# Replacements in a minibinder against divalent cation tolerance protein

Target, divalent cation tolerance protein: MNFNYVKIEVLVPEEYIEKLRNNLNDQGFLKVGNYDHVISFTEVKGYWRPLENSNPYNGDIGDISFGTECKMEFKCLYENMEQAKQIIKSVHPYEEPVINILPLLN

Starting binder and first template: GNEELKKKLERVISAIAQIVIDLQDIVKAIRKQIKANKGDSEKVAELKAELKKVKKQKRKAYRHFRAAYKFERDNVGNYGSLDAFLADLARQ

Predicted starting complex, target first:
Amino acid sequence: MNFNYVKIEVLVPEEYIEKLRNNLNDQGFLKVGNYDHVISFTEVKGYWRPLENSNPYNGDIGDISFGTECKMEFKCLYENMEQAKQIIKSVHPYEEPVINILPLLN
Amino acid sequence: GNEELKKKLERVISAIAQIVIDLQDIVKAIRKQIKANKGDSEKVAELKAELKKVKKQKRKAYRHFRAAYKFERDNVGNYGSLDAFLADLARQ
């Protein structure tokens, strides 16, 4: 099965969406035809517990935290997905950001 | 008009988001300093106290960001109460 595009989904705090959108767009990743800054996102709720030796963005080591963040998504060329991942990691406040990459048939 | 109020709200949301981001950058810098001063227990204690203060400031800024974000979400098309909301936020 061949694919030329992937969908990138990243879990990111709402306050970082603008910075992440701008950094991706500055590198040409969010262009669709004659439009740029093209992303979508949904608000999500989640739990996490920071473990020993972590540096959590939110929450305290040993405590189960509850909160909200966003699932931001955009389409990019398969060949460019590693560059997009590096841009996301450079902006993202988490030590281990959740970045899911899914192949697209279109 | 309502369009001016919407633009004002968007600027406020962006400004608070930047404050949270700046505070997170400070948190990262202090953590690097703690690691770099491993073995100097007095310096590490001072840095940990400062880290606690900055994390408290970040939590407050984060709460303000969430409040402003929710205000925008909940009041789409009717920002007549914005100035009252901002005054209340500033007192916190």

Every structure and binding effect described here is computed rather than measured.

## Lys58→Tyr and Tyr62→His

Q: What do Lys58→Tyr and Tyr62→His do in the binder's second helix?

A: They are predicted to diminish binding sharply. In the template, Lys58 lies against target Tyr57 and hydrogen-bonds to its backbone, while Tyr62 rests on target Glu15. The mutant cannot be placed reliably, so its contacts are unknown.

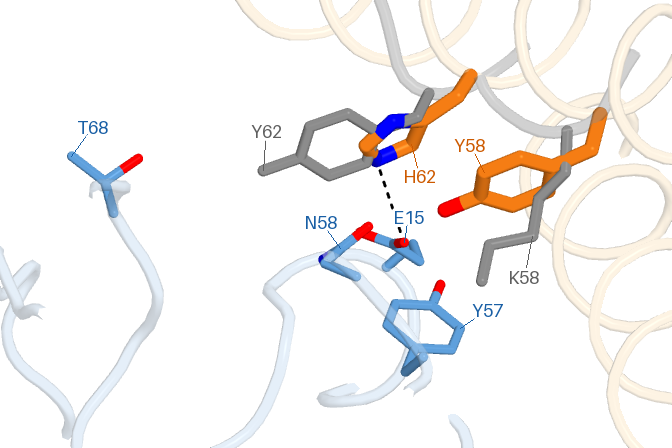
Lys58→Tyr and Tyr62→His near target Glu15, Tyr57 and Asn58, with old side chains gray, new ones orange and target residues blue. These views use one predicted model apiece and draw its polar contacts as dashes; the text goes by what most predictions agree on, which may be fewer bonds.

## Ala17→Arg and Tyr69→Trp

Q: How does the binder fare with Ala17→Arg in its first helix and Tyr69→Trp in its second?

A: Predicted binding diminishes. Ala17 originally touches target Glu15, and Tyr69 target Glu14. Both replacements add bulk, but without a dependable pose, crowding is only a guess.

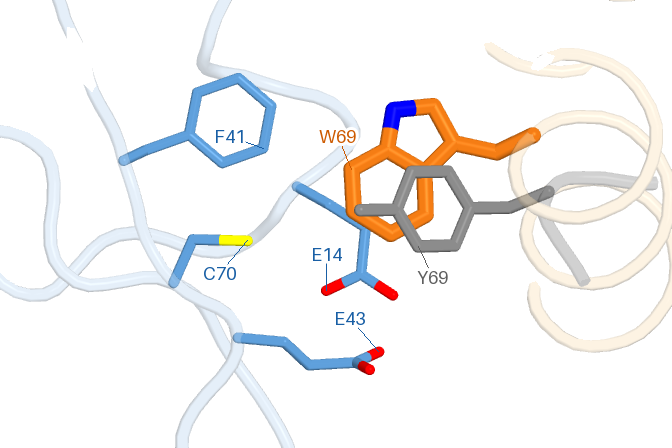
Tyr69→Trp near target Glu14, Phe41 and Glu43.

## Arg31→Gln and Arg73→Tyr

Q: What follows from Arg31→Gln in the first helix and Arg73→Tyr in the second?

A: The pair is predicted to diminish binding greatly. Arg31 contacts target Asn55, and Arg73 forms a salt bridge with target Glu43. The new pose is uncertain, though removing positive charge may suit this acidic surface poorly.

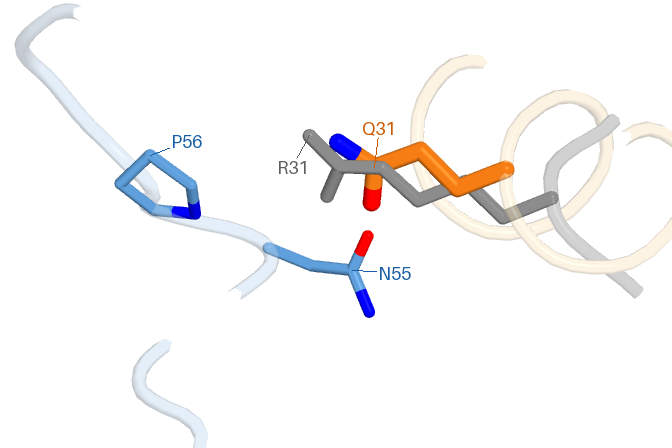
Arg31→Gln beside target Asn55 and Pro56.

## Ala17→Arg

Q: What does Ala17→Arg do alone?

A: It is predicted to diminish binding. No trustworthy pose emerges. Alanine's spot against target Glu15 may be too tight for arginine, despite the complementary charge.

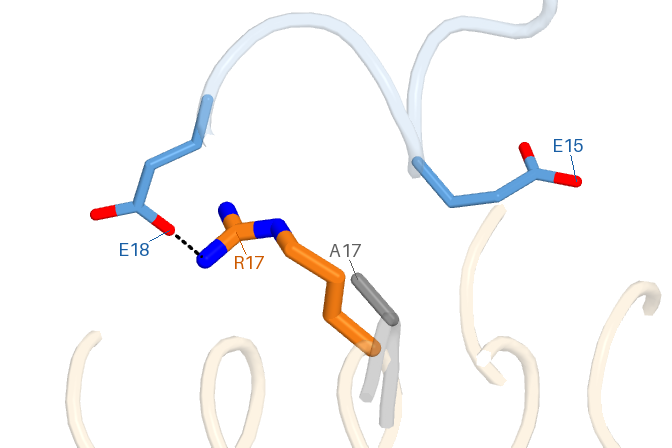
Ala17→Arg beside target Glu15 and Glu18.

## Ile21→Tyr and Arg66→Ala

Q: What happens with Ile21→Tyr in the first helix and Arg66→Ala in the second?

A: Binding is predicted to diminish. Ile21 nestles against target Tyr16 and Lys19, while Arg66 pairs with target Glu14 and Glu43. Alanine cannot keep those salt bridges, but the mutant's placement is unresolved and either replacement could be responsible.

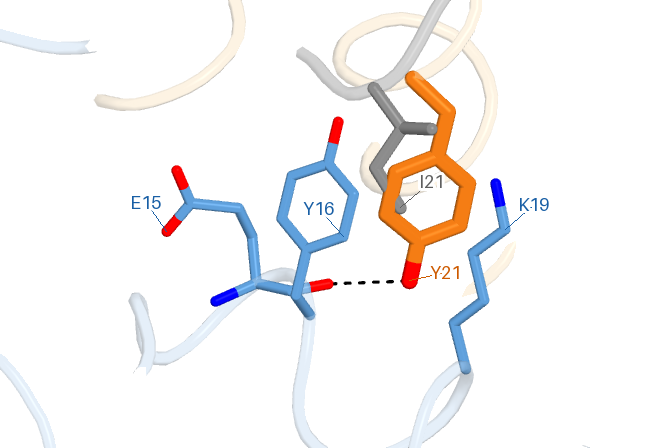
Ile21→Tyr near target Glu15, Tyr16 and Lys19.

## Phe65→Lys

Q: How does Phe65→Lys, in the second helix, affect the binder?

A: Predicted binding is essentially unchanged, and the template stays. The ring lies across target Glu14 and Glu15, whereas lysine contacts Glu15 and forms a salt bridge with it. Binder Ser14 loses its hydrogen bond to target Glu18, so gains and losses may cancel.

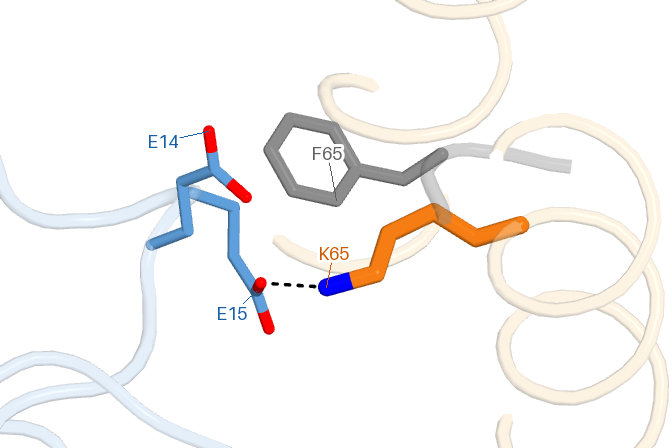
Phe65→Lys beside target Glu14 and Glu15.

## Ala17→His and Arg66→Leu

Q: What comes of combining Ala17→His with Arg66→Leu?

A: Modelled binding diminishes steeply. The mutant has no reliable pose. Histidine may crowd target Glu15, and leucine cannot reproduce arginine's salt bridges to target Glu14 and Glu43.

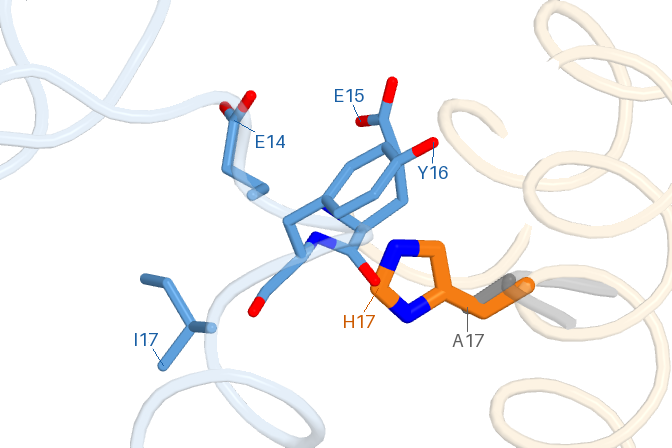
Ala17→His overlaid on the template's pose, near target Glu14, Glu15 and Tyr16.

## Ile21→Glu and Tyr69→Ile

Q: What about Ile21→Glu with Tyr69→Ile?

A: Together they are predicted to diminish binding. The new contacts are uncertain. Glutamate puts charge where binder Ile21 meets target Tyr16 and Lys19, and isoleucine at 69 may fall short of target Glu14.

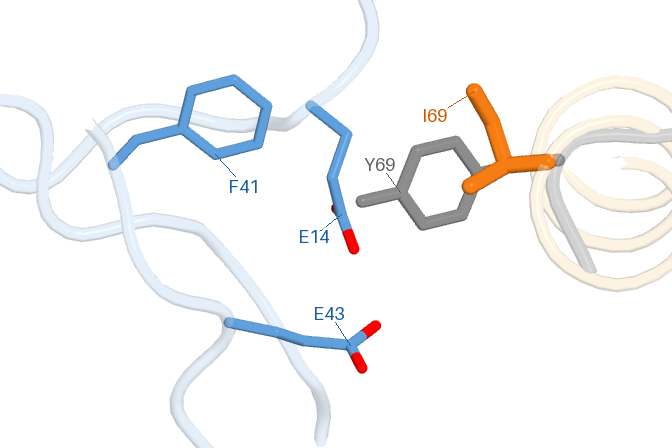
Tyr69→Ile overlaid on the template's pose, near target Glu14, Phe41 and Glu43.

## Lys58→Leu

Q: What is the effect of Lys58→Leu?

A: Computed binding diminishes. Although the mutant's pose is unsettled, leucine's side chain cannot donate lysine's hydrogen bond to the backbone of target Tyr57, which plausibly matters.

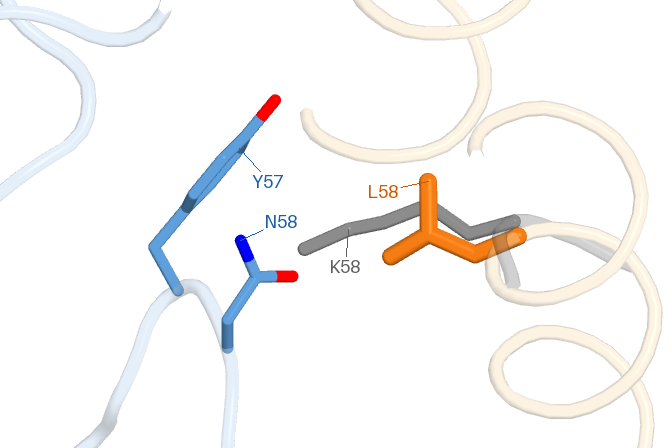
Lys58→Leu overlaid on the template's pose, near target Tyr57 and Asn58.

## Tyr69→Lys

Q: What does Tyr69→Lys do?

A: It is predicted to boost binding greatly, and this mutant becomes the template. Lysine keeps tyrosine's contact with target Glu14 and adds a salt bridge to it. That charge pairing probably outweighs the lost bridge between binder Arg73 and target Glu43.

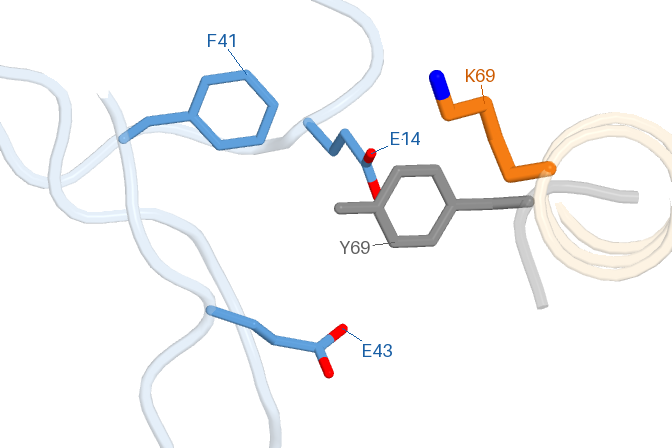
Tyr69→Lys near target Glu14, Phe41 and Glu43.

## Lys58→Phe and Phe65→Arg

Q: With Lys69 in place, how do Lys58→Phe and Phe65→Arg fare?

A: They are predicted to diminish binding. Phe58 still touches target Tyr57 but lacks the backbone hydrogen bond. Arg65 forms salt bridges with target Glu14 and Glu15, yet binder Ser14, Ala17 and Val20 lose their contacts, suggesting that the first helix sits less snugly.

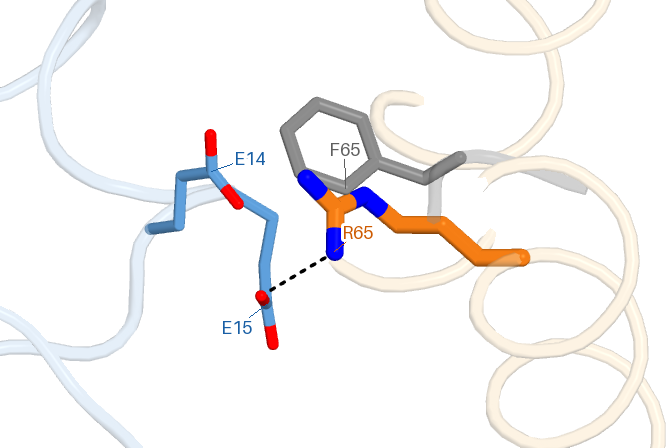
Phe65→Arg beside target Glu14 and Glu15.

## Arg31→His

Q: How does the template respond to Arg31→His?

A: Predicted binding holds about level, and the replacement is not kept. Histidine preserves the contact with target Asn55 and adds a hydrogen bond to it, with no evident benefit.

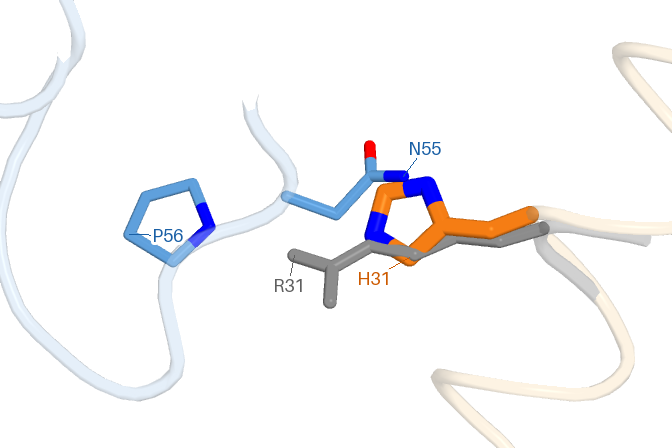
Arg31→His beside target Asn55 and Pro56.

## Gln24→Thr and Phe65→Lys

Q: What results from Gln24→Thr, in the first helix, with Phe65→Lys?

A: Binding is expected to diminish. Thr24 keeps glutamine's contact with target Tyr57, while Lys65 pairs with target Glu15 but leaves Glu14. Binder Ser14, Val20 and Ile21 lose target Glu18, Glu15 and Lys19 respectively, which may outweigh contacts gained elsewhere.

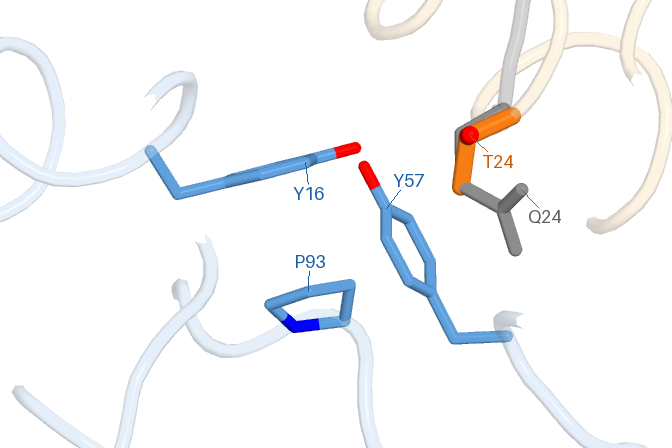
Gln24→Thr near target Tyr16, Tyr57 and Pro93.

## Gln24→His and Tyr62→Gln

Q: What happens with Gln24→His and Tyr62→Gln?

A: A large boost in binding is predicted, and both enter the template. His24 still rests on target Tyr57. Where Tyr62 simply leans on target Glu15, Gln62 hydrogen-bonds to target Glu15, Tyr57 and Asn58. Its amide seems suited to linking the target's helix and loop, although neither replacement is tested alone.

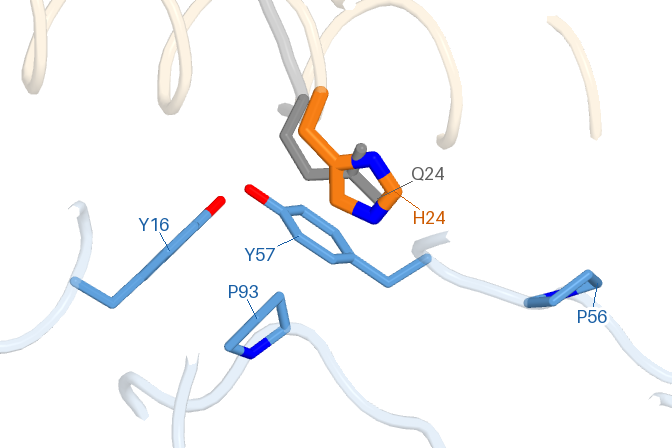
Gln24→His near target Tyr16, Pro56, Tyr57 and Pro93.

## Gln62→Ile and Phe65→Arg

Q: How do Gln62→Ile and Phe65→Arg affect this template?

A: Predicted binding diminishes. Nonpolar Ile62 only grazes glutamine's former hydrogen-bond partners. Arg65 gains a salt bridge to target Glu14 as binder Lys69 loses its own, hinting at competition.

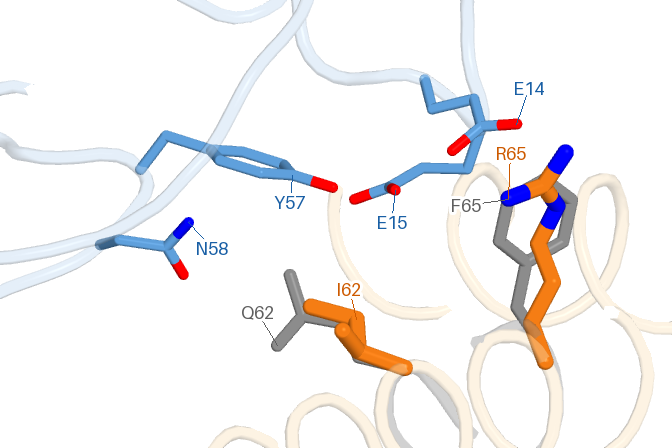
Gln62→Ile and Phe65→Arg near target Glu14, Glu15, Tyr57 and Asn58.

## Gln62→Ser and Phe65→Lys

Q: What about Gln62→Ser with Phe65→Lys?

A: This pair is predicted to diminish binding severely. Serine, probably too short, makes no lasting target contact. Lys65 forms salt bridges with target Glu14 and Glu15, but binder Ser14 and Ile21 let go of target Glu18 and Lys19 respectively.

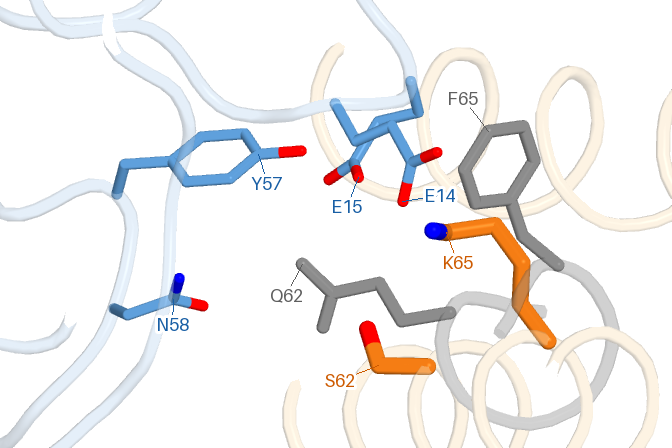
Gln62→Ser and Phe65→Lys near target Glu14, Glu15, Tyr57 and Asn58.

## Lys69→His

Q: What follows from Lys69→His?

A: Binding is predicted to diminish. Histidine still touches target Glu14, but the salt bridge disappears, presumably because histidine is shorter and mostly uncharged.

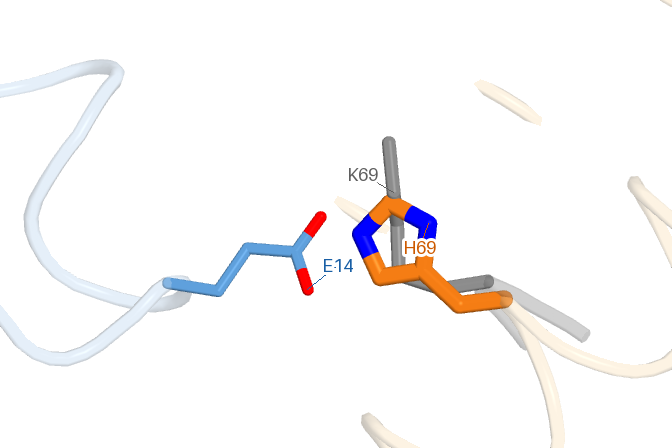
Lys69→His beside target Glu14.

## The resulting binder

The best design overall carries Gln24→His, Tyr62→Gln and Tyr69→Lys, and is predicted to bind far better than the start, with a confidently modelled interface.

Its sequence: GNEELKKKLERVISAIAQIVIDLHDIVKAIRKQIKANKGDSEKVAELKAELKKVKKQKRKAQRHFRAAKKFERDNVGNYGSLDAFLADLARQ

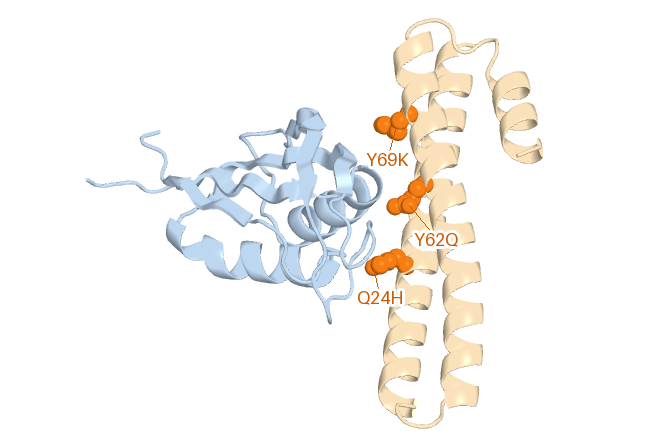
The whole complex, with the target pale blue, the binder pale orange and side chains differing from the start as orange spheres.

## What this target wants

On the binder's second helix, the predictions favor a long, positive side chain at 69 to pair with target Glu14, and lysine at 58 to reach the backbone of target Tyr57. They favor glutamine at 62, hydrogen-bonding to target Glu15, Tyr57 and Asn58, together with histidine at 24 on the first helix. That helix is best left with Ser14 as a hydrogen-bond partner, small Ala17, and nonpolar Val20 and Ile21, while position 31 accepts arginine or histidine.

The predictions argue against bulk at binder position 17, uncharged residues at 58, and probably short or nonpolar ones at 62. Positive charge is no general remedy for this acidic patch. At binder position 65, lysine alone changes little and every combination containing lysine or arginine diminishes predicted binding, so phenylalanine is worth keeping.